# Side-chain choices in a minibinder for an SCP-2 protein

The target is an SCP-2 sterol transfer family protein from Actinomycetes, or possibly one domain of it. The binding site is largely helical, a stretch of aromatic and aliphatic side chains interspersed with arginines.

Target sequence: MAAVPELFSPEWAEEVRAAVDRGPGEEARAGKLDSYWEWIARARASYSSSWALGVRDLAGRGPHYLRLGWKDGVCAEAAVVGPDDPLDATYVLAADLATWGALLGGEDPGRIVMYRGLRLEEGEVVRFFRAIYFFVESVAVIGRVPARVP

Starting minibinder, 70 residues: SDAFADAFEQLARDLLAGEKPPAEAFRDVVERLRDFAKEHPEELPEGLFHFLVAQAKFITTYLTGYLASQ

Predicted starting complex, target first:
């Protein structure tokens, strides 16, 4: 119980940061070709940008965002940003709490993004798609970080 | 590679501009990827090509929903 942080808590944000910084684990990597992962790694190596990944309402507590900062493929920055704070992120995406629950429950992250369950709301969409596979794989990593849904 | 990212960026721009039918924009990017495979077969193995086509479908599906929500 004490080991599973609450979704959108500072503890969860740090666990997510560390997980996306490590990248997909061996089981996930075994499911795709080496050339796919090499392609992802090349996109990641020079990636410098920031994402705010949010829930539109956290069980009655208003919108909350996980802000992740990338510099040259390294995710060294994470924070939880509440409804009254500026997001200060290049790309802002949001989903309903049920969608976050589905992600954590094992729903395919590619489908969640493709069908706009987690939806780009701010940021230049053409540039966002330049690294879309790196983004989708990062969402997959996030979905595997244990979290308690309030 | 940068060539794949450029191709997907062009697909996204064409879809957002609305100046050609979405099916044509999709076909254009698939032909661009196929031409790249003919010129650089060592850089685009057949398994990766099919994945890239699936990603073009992903982008098209996403942006269709995005435009419908405007």
């Amino acid at each position: 119980m004490a080991a599973v942080p609450e979704l959108f808590s500072p503890e969860w944000a740090e666990e997510v940061r560390a997980a996306v910084d490590r990248g997909p684990g061996e089981e996930a990597r075994a499911g795709k070709l080496d050339s796919y992962w090499e392609w992802i790694a090349r996109a990641r190596a020079s990636y410098s940008s920031s994402w705010a990944l949010g829930v539109r309402d956290l069980a009655g507590r208003g919108p909350h965002y996980l802000r992740l900062g990338w510099k040259d493929g390294v995710c060294a920055e994470a924070a939880v940003v509440g409804p009254d704070d500026p997001l200060d992120a290049t790309y802002v995406l949001a989903a309903d709490l049920a969608t976050w629950g589905a992600l954590l429950g094992g729903e395919d992250p590619g489908r969640i993004v493709m069908y706009r369950g987690l939806r780009l709301e701010e940021g230049e969409v053409v540039r966002f798609f330049r690294a879309i596979y790196f983004f989708v794989e990062s969402v997959a990593v996030i979905g595997r970080v244990p979290a308690r849904v309030p | 590679s940068d060539a794949f990212a450029d191709a997907f960026e062009q697909l996204a721009r064409d879809l957002l501009a609305g100046e050609k039918p979405p099916a044509e924009a999709f076909r254009d990017v698939v032909e661009r990827l196929r031409d790249f495979a003919k010129e650089h077969p060592e850089e685009l193995p057949e398994g990766l090509f099919h994945f890239l086509v699936a990603q073009a479908k992903f982008i098209t599906t996403y942006l269709t929903g995005y435009l419908a929500s405007q």

The binder meets the site with its first and third helices. All structures and binding effects here come from computation, not experiment. Each round is compared with the parent, the best design so far, and its mutations carry forward only if they improve on it.

## 1. Y62I

Can isoleucine replace binder Tyr62, which touches target Val113, Met114 and Phe129 and hydrogen-bonds to Arg116 and the Leu120 backbone?

The predicted effect is strongly negative, and the binder cannot be placed reliably. Isoleucine probably lacks both the reach of the ring and the hydrogen bonding of the hydroxyl.

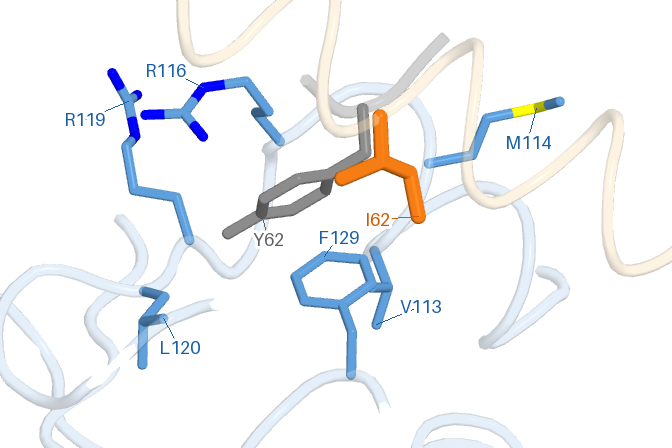
Y62I near target Val113, Met114, Arg116 and Phe129, with the old side chain gray, the new one orange and target residues blue. The close-ups each come from a single predicted structure, whose polar contacts are dashed; the description keeps to bonds found in a majority of the models.

## 2. Y62L

What about leucine in place of the same tyrosine, among target Val113, Met114, Arg116 and Phe129?

Again the predicted effect is strongly negative, with no dependable binding geometry. Hydrophobic character alone seems insufficient here.

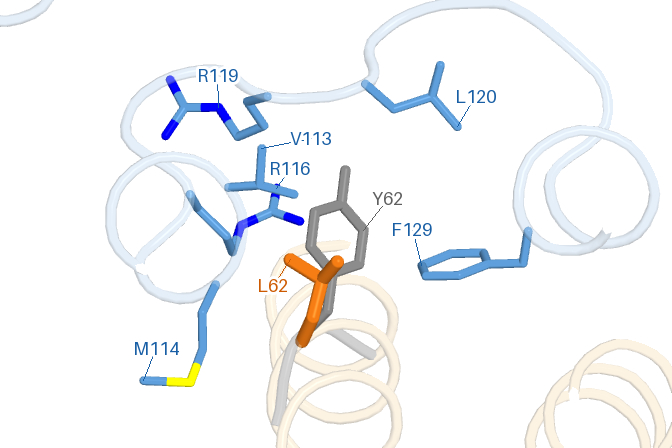
Y62L beside target Met114, Arg116, Leu120 and Phe129.

## 3. F8M

Binder Phe8 rests against target Trp39 and Tyr133. What happens when it becomes methionine?

The predicted effect is neutral, so the parent stays. Met8 makes no consistent target contact, suggesting that the ring contributes little.

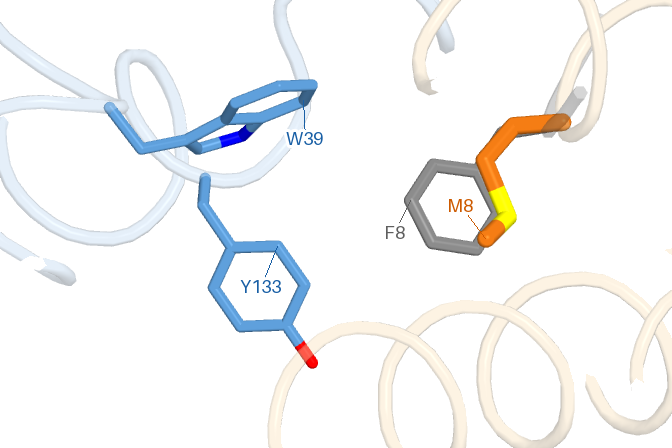
F8M with target Trp39 and Tyr133.

## 4. Q55L/T61F

Binder Gln55 hydrogen-bonds to target Tyr133, while binder Thr61 lies against target Met114 and Tyr115. How do leucine and phenylalanine compare?

The pair has a large negative predicted effect and leaves the complex uncertain. A lost hydrogen bond or crowding by the new ring could be responsible.

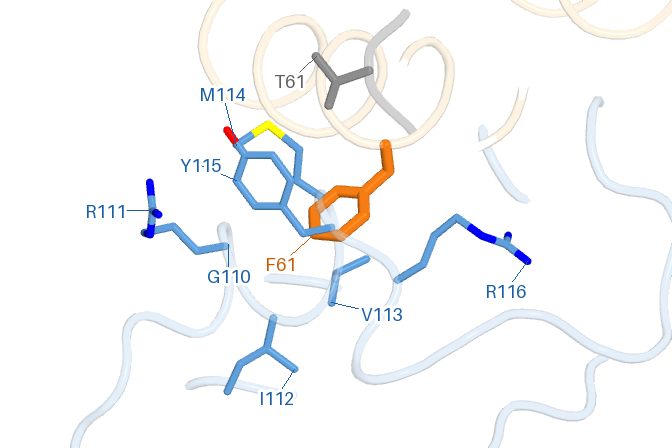
T61F, with the variant laid onto the parent's pose, near target Met114 and Tyr115.

## 5. E9M

Does methionine suit the place of binder Glu9, which touches target Val126 and forms a salt bridge with Arg130?

The predicted effect is negative, and the new contacts are unclear. Methionine cannot pair with arginine's positive charge, a likely cost.

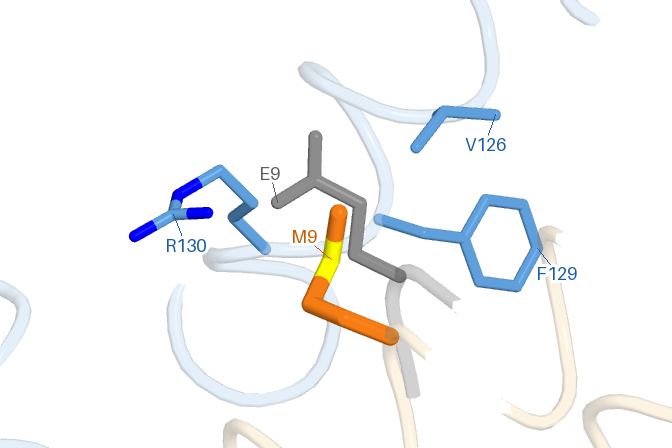
E9M near target Val126, Phe129 and Arg130.

## 6. F4Q/F51Y/G65Y

Binder Phe4 touches target Trp39, binder Phe51 meets target Tyr36, Trp39 and Tyr133, and binder Gly65 grazes target Arg116. What do a glutamine and two tyrosines do here?

Together they have a negative predicted effect. With no trustworthy placement, the loss cannot be traced to any one mutation.

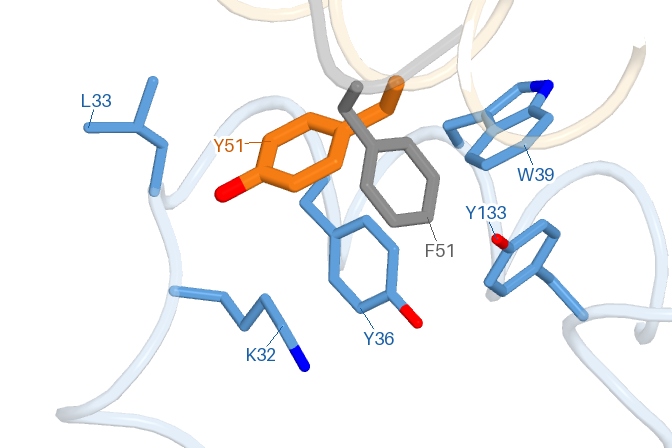
F51Y among target Tyr36, Trp39 and Tyr133.

## 7. L48A/L63Q/G65M

In the binder, Leu48 brushes target Leu33, Ser35 and Tyr36, Leu63 leans on target Phe129, and Gly65 just reaches target Arg116. How do alanine, glutamine and methionine fare?

The predicted effect is strongly negative, and no clear arrangement emerges. A polar amide beside target Phe129 may weaken a hydrophobic contact, though the other mutations could matter too.

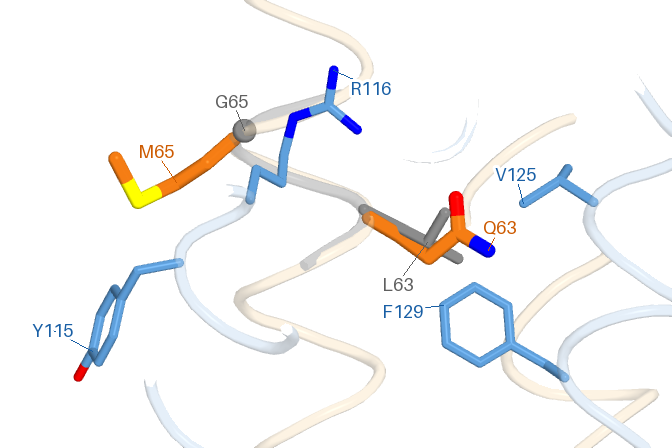
G65M and L63Q, with the variant laid onto the parent's pose, near target Arg116 and Phe129.

## 8. R13M/L52Y/Y62E

Binder Arg13 touches target Val126, binder Leu52 touches target Trp39, and binder Tyr62 sits between target Met114 and Phe129. What if they become methionine, tyrosine and glutamate?

The result is a large negative predicted effect, with the binder's position unresolved. Losing Tyr62 could be enough, judging by rounds 1 and 2, so little can be said of the other mutations.

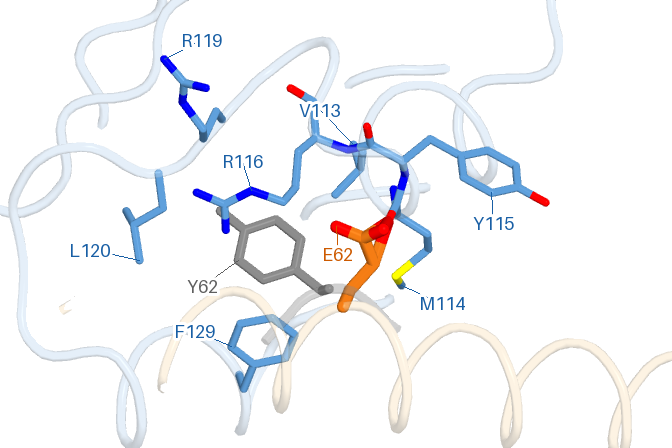
Y62E with target Met114, Arg116, Arg119 and Phe129.

## 9. F4W/T61W

Is there room for tryptophan at binder Phe4, beside target Trp39, and at binder Thr61, beside target Met114 and Tyr115?

The predicted effect is negative, and the modelled complex is unreliable. As in round 4, a ring at position 61 may be too bulky, but neither round tests it alone.

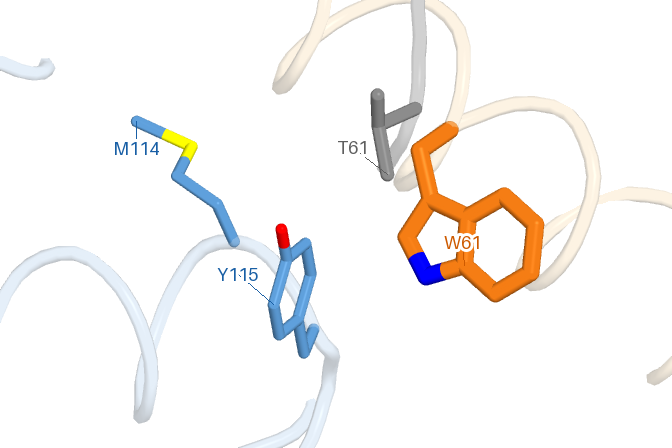
T61W next to target Met114 and Tyr115.

## 10. F51V

Binder Phe51 lies among target Tyr36, Trp39 and Tyr133. What does the smaller valine do there?

The predicted effect is strongly positive, and this variant becomes the parent. Val51 keeps those neighbours and adds target Ser35. Binder Gln55 gains a hydrogen bond to target Trp39, and the binder's Ala54 backbone gains one to target Tyr133. Binder Phe4 reaches target Arg42, while binder Leu16 leaves target Val125.

This patch is already full of rings, and a compact side chain probably lets the third helix settle against it more closely.

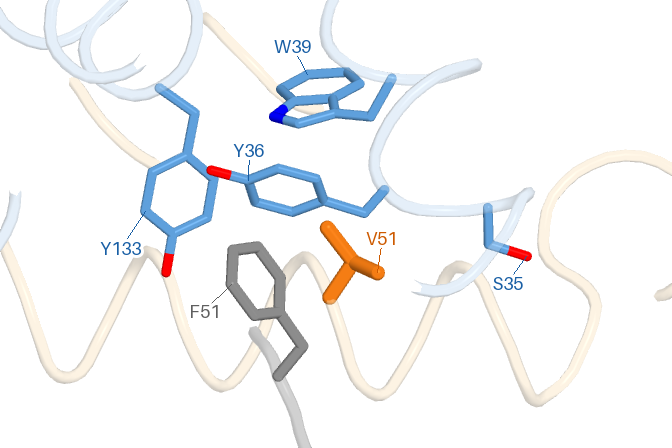
F51V among target Ser35, Tyr36, Trp39 and Tyr133.

## 11. Q55V

Binder Gln55 now touches target Ile132 and Tyr133, with hydrogen bonds that include Trp39 and the Phe129 backbone. Can valine take its place?

The predicted effect is strongly negative, and the binder has no settled position. Valine is shorter and its side chain cannot hydrogen-bond, so it likely leaves the target's polar groups without a partner.

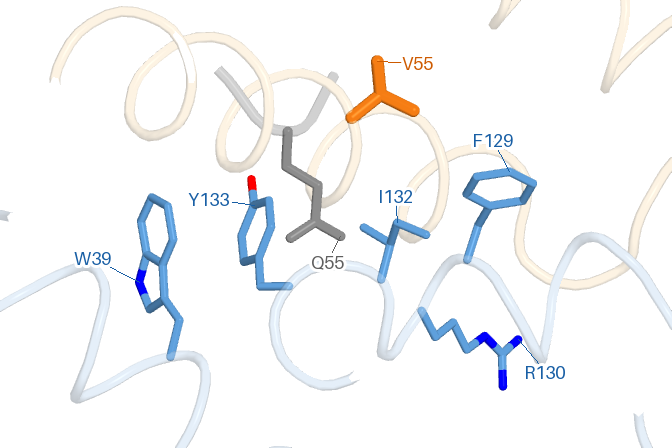
Q55V near target Trp39, Phe129, Ile132 and Tyr133.

## 12. A5F/A12T/T61P

In the binder, Ala5 meets target Arg130, Ala12 meets target Val126, and Thr61 meets target Met114 and Tyr115. What follows from phenylalanine, threonine and proline?

A strongly negative predicted effect follows, without a credible complex. Proline within the third helix is a natural suspect because it interrupts backbone hydrogen bonding, although it is not tested separately.

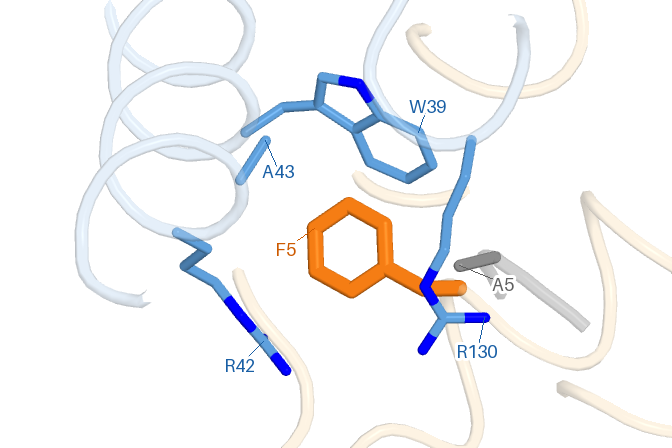
A5F near target Trp39, Arg42 and Arg130.

## 13. L48N

In this parent, binder Leu48 rests on target Trp39. How does asparagine, similar in size but polar, compare?

Its predicted effect is strongly negative. Asn48 only skims target Leu33, and the binder loses contacts with target Ser35, Arg42 and Arg130 while gaining others at Val125 and Phe129. Leucine's hydrophobic contact with the tryptophan may steady this end of the interface.

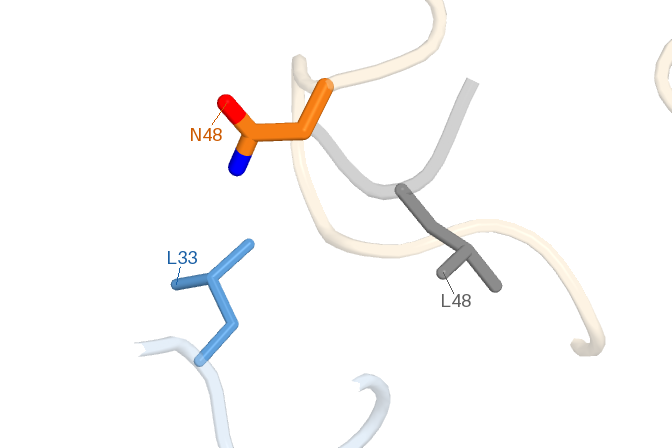
L48N, with the parent laid onto the new pose, beside target Leu33.

## 14. S1Q/F4E

Binder Ser1 grazes target Arg130, and binder Phe4 touches target Trp39 and Arg42. What do glutamine and glutamate bring?

The predicted effect is negative. Gln1 finds no lasting partner, while Glu4 still touches target Trp39 and forms a salt bridge with Arg42. These contacts do not explain the decline.

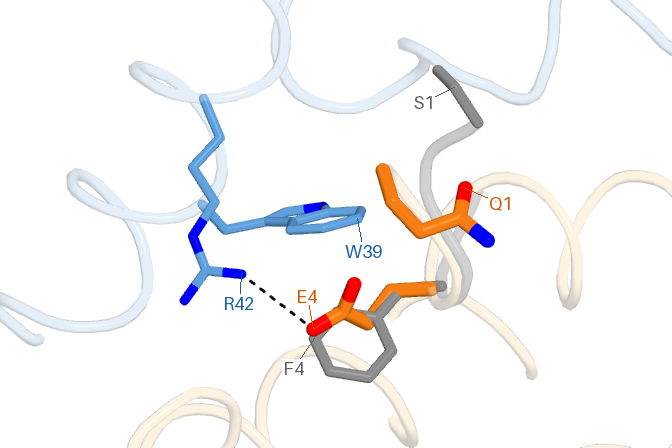
F4E and S1Q, with target Trp39 and Arg42.

## 15. F58S

Binder Phe58 spans target Gly110, Val113, Met114, Ile132, Tyr133 and Val136. What happens with serine instead?

The mutation has a negative predicted effect. Ser58 reaches only target Met114, and contacts around target Trp39 rearrange. A small polar group probably leaves this hydrophobic hollow unfilled.

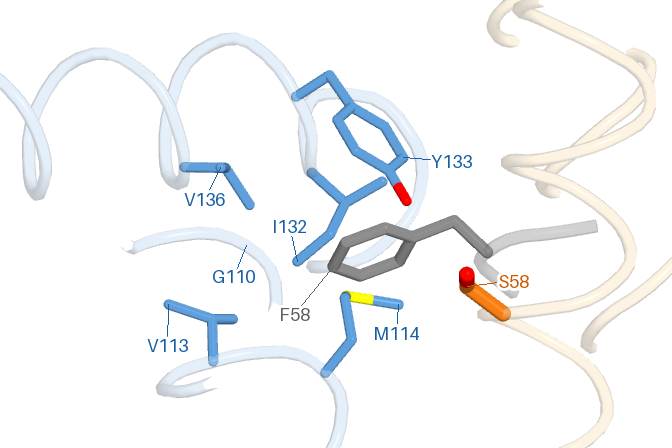
F58S with target Val113, Met114, Ile132 and Val136.

## 16. A5M

Does it matter if binder Ala5, which touches target Arg130, grows into methionine?

The predicted effect is essentially nil, and the parent is retained. Met5 adds target Trp39 and binder Leu16 regains target Val125, but binder Asp6 loses its salt bridge to target Arg130. The gains and the loss may cancel.

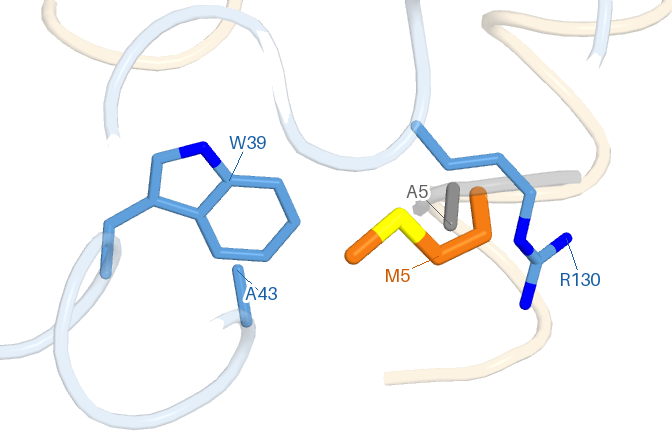
A5M near target Trp39, Ala43 and Arg130.

## 17. Q55L/L63V

Binder Gln55 hydrogen-bonds to target Trp39 and the Phe129 backbone, and binder Leu63 touches that same phenylalanine. Can leucine and valine fill these roles?

The predicted effect is strongly negative. The binder shifts, and neither new residue holds a consistent target contact. Together with round 11, this suggests the glutamine's amide is missed, though shortening Leu63 may contribute.

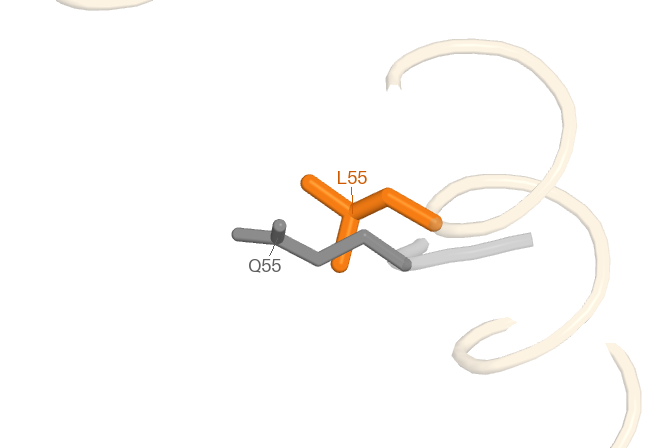
Q55L, with the parent laid onto the new pose and no target residue close enough to draw.

## 18. E9D/A12T

Binder Glu9 pairs with target Arg130, and both it and binder Ala12 touch target Val126. What comes of a shorter acid and a threonine?

The predicted effect is positive, and both mutations join the parent. Asp9 keeps the salt bridge, while Thr12 touches target Val125 as well as Val126. Binder Leu16 returns to target Val125, and binder Gln55 adds a hydrogen bond to the target's Arg130 backbone. Some links disappear, including binder Asp6 to target Arg130 and binder Ser69 to target Arg116.

The pair may fit the first helix more snugly against the valines, but neither mutation can be credited alone.

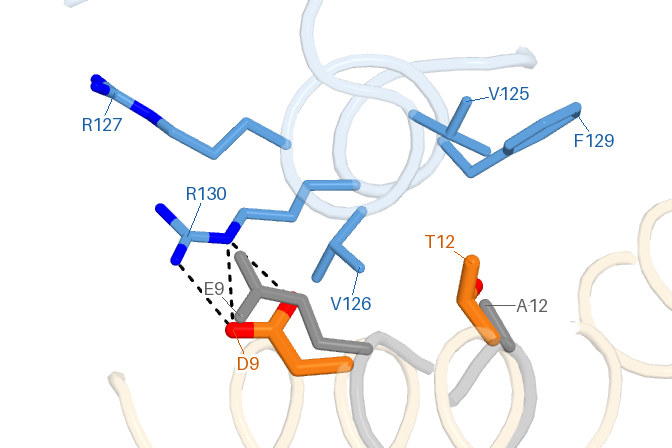
E9D and A12T beside target Val125, Val126 and Arg130.

## 19. F4P/F8I/S69E

Binder Phe4 and Phe8 touch target Trp39, while binder Ser69 now has no regular partner. How do proline, isoleucine and glutamate perform?

The combination has a positive predicted effect and is kept. Glu69 forms salt bridges with target Arg116 and Arg119. Pro4 only brushes target Trp39, Ile8 skims target Phe129 and Arg130, and binder Ala5 and Asp6 recover their contacts with target Arg130.

The added charge pairing is a plausible benefit, though it is not isolated. Proline is also generally easier to accommodate near the start of a helix than in its middle.

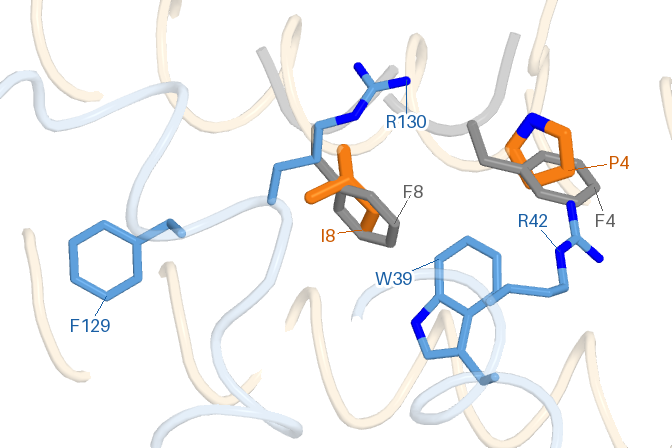
F4P and F8I near target Trp39, Arg42, Phe129 and Arg130.

## The resulting design

The best design overall carries F4P/F8I/E9D/A12T/F51V/S69E. The predicted effect relative to the start is strongly positive, and the interface is modelled with confidence.

Final sequence: SDAPADAIDQLTRDLLAGEKPPAEAFRDVVERLRDFAKEHPEELPEGLFHVLVAQAKFITTYLTGYLAEQ

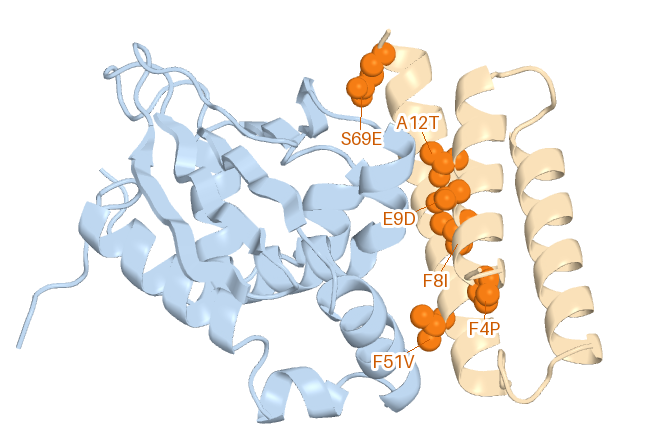
The final complex, with the target pale blue, the binder pale orange and side chains that differ from the start as orange spheres.

## What this target wants from a binder

The predictions favor an interface carried by the binder's third helix. Near target Trp39, they prefer a hydrophobic Leu48, a compact Val51 and the hydrogen-bonding amide of Gln55. Farther along, they prefer aromatics: Phe58 over target Val113, Met114 and Ile132, and Tyr62 reaching the target's Leu120 backbone.

Around that core, they favor an acid at binder position 9 facing target Arg130. Binder Thr12 against the target's valines and binder Glu69 against target Arg116 and Arg119 also belong to favored designs, though only tested in combinations. The binder's rings at positions 4 and 8 appear dispensable in the final context.

The predictions argue against aliphatic replacements for binder Gln55 or Tyr62, small polar residues at 48 or 58, and a bulky ring at 51. On weaker evidence from combined mutations, large aromatics or proline at 61 and replacements for Leu63 are also best avoided.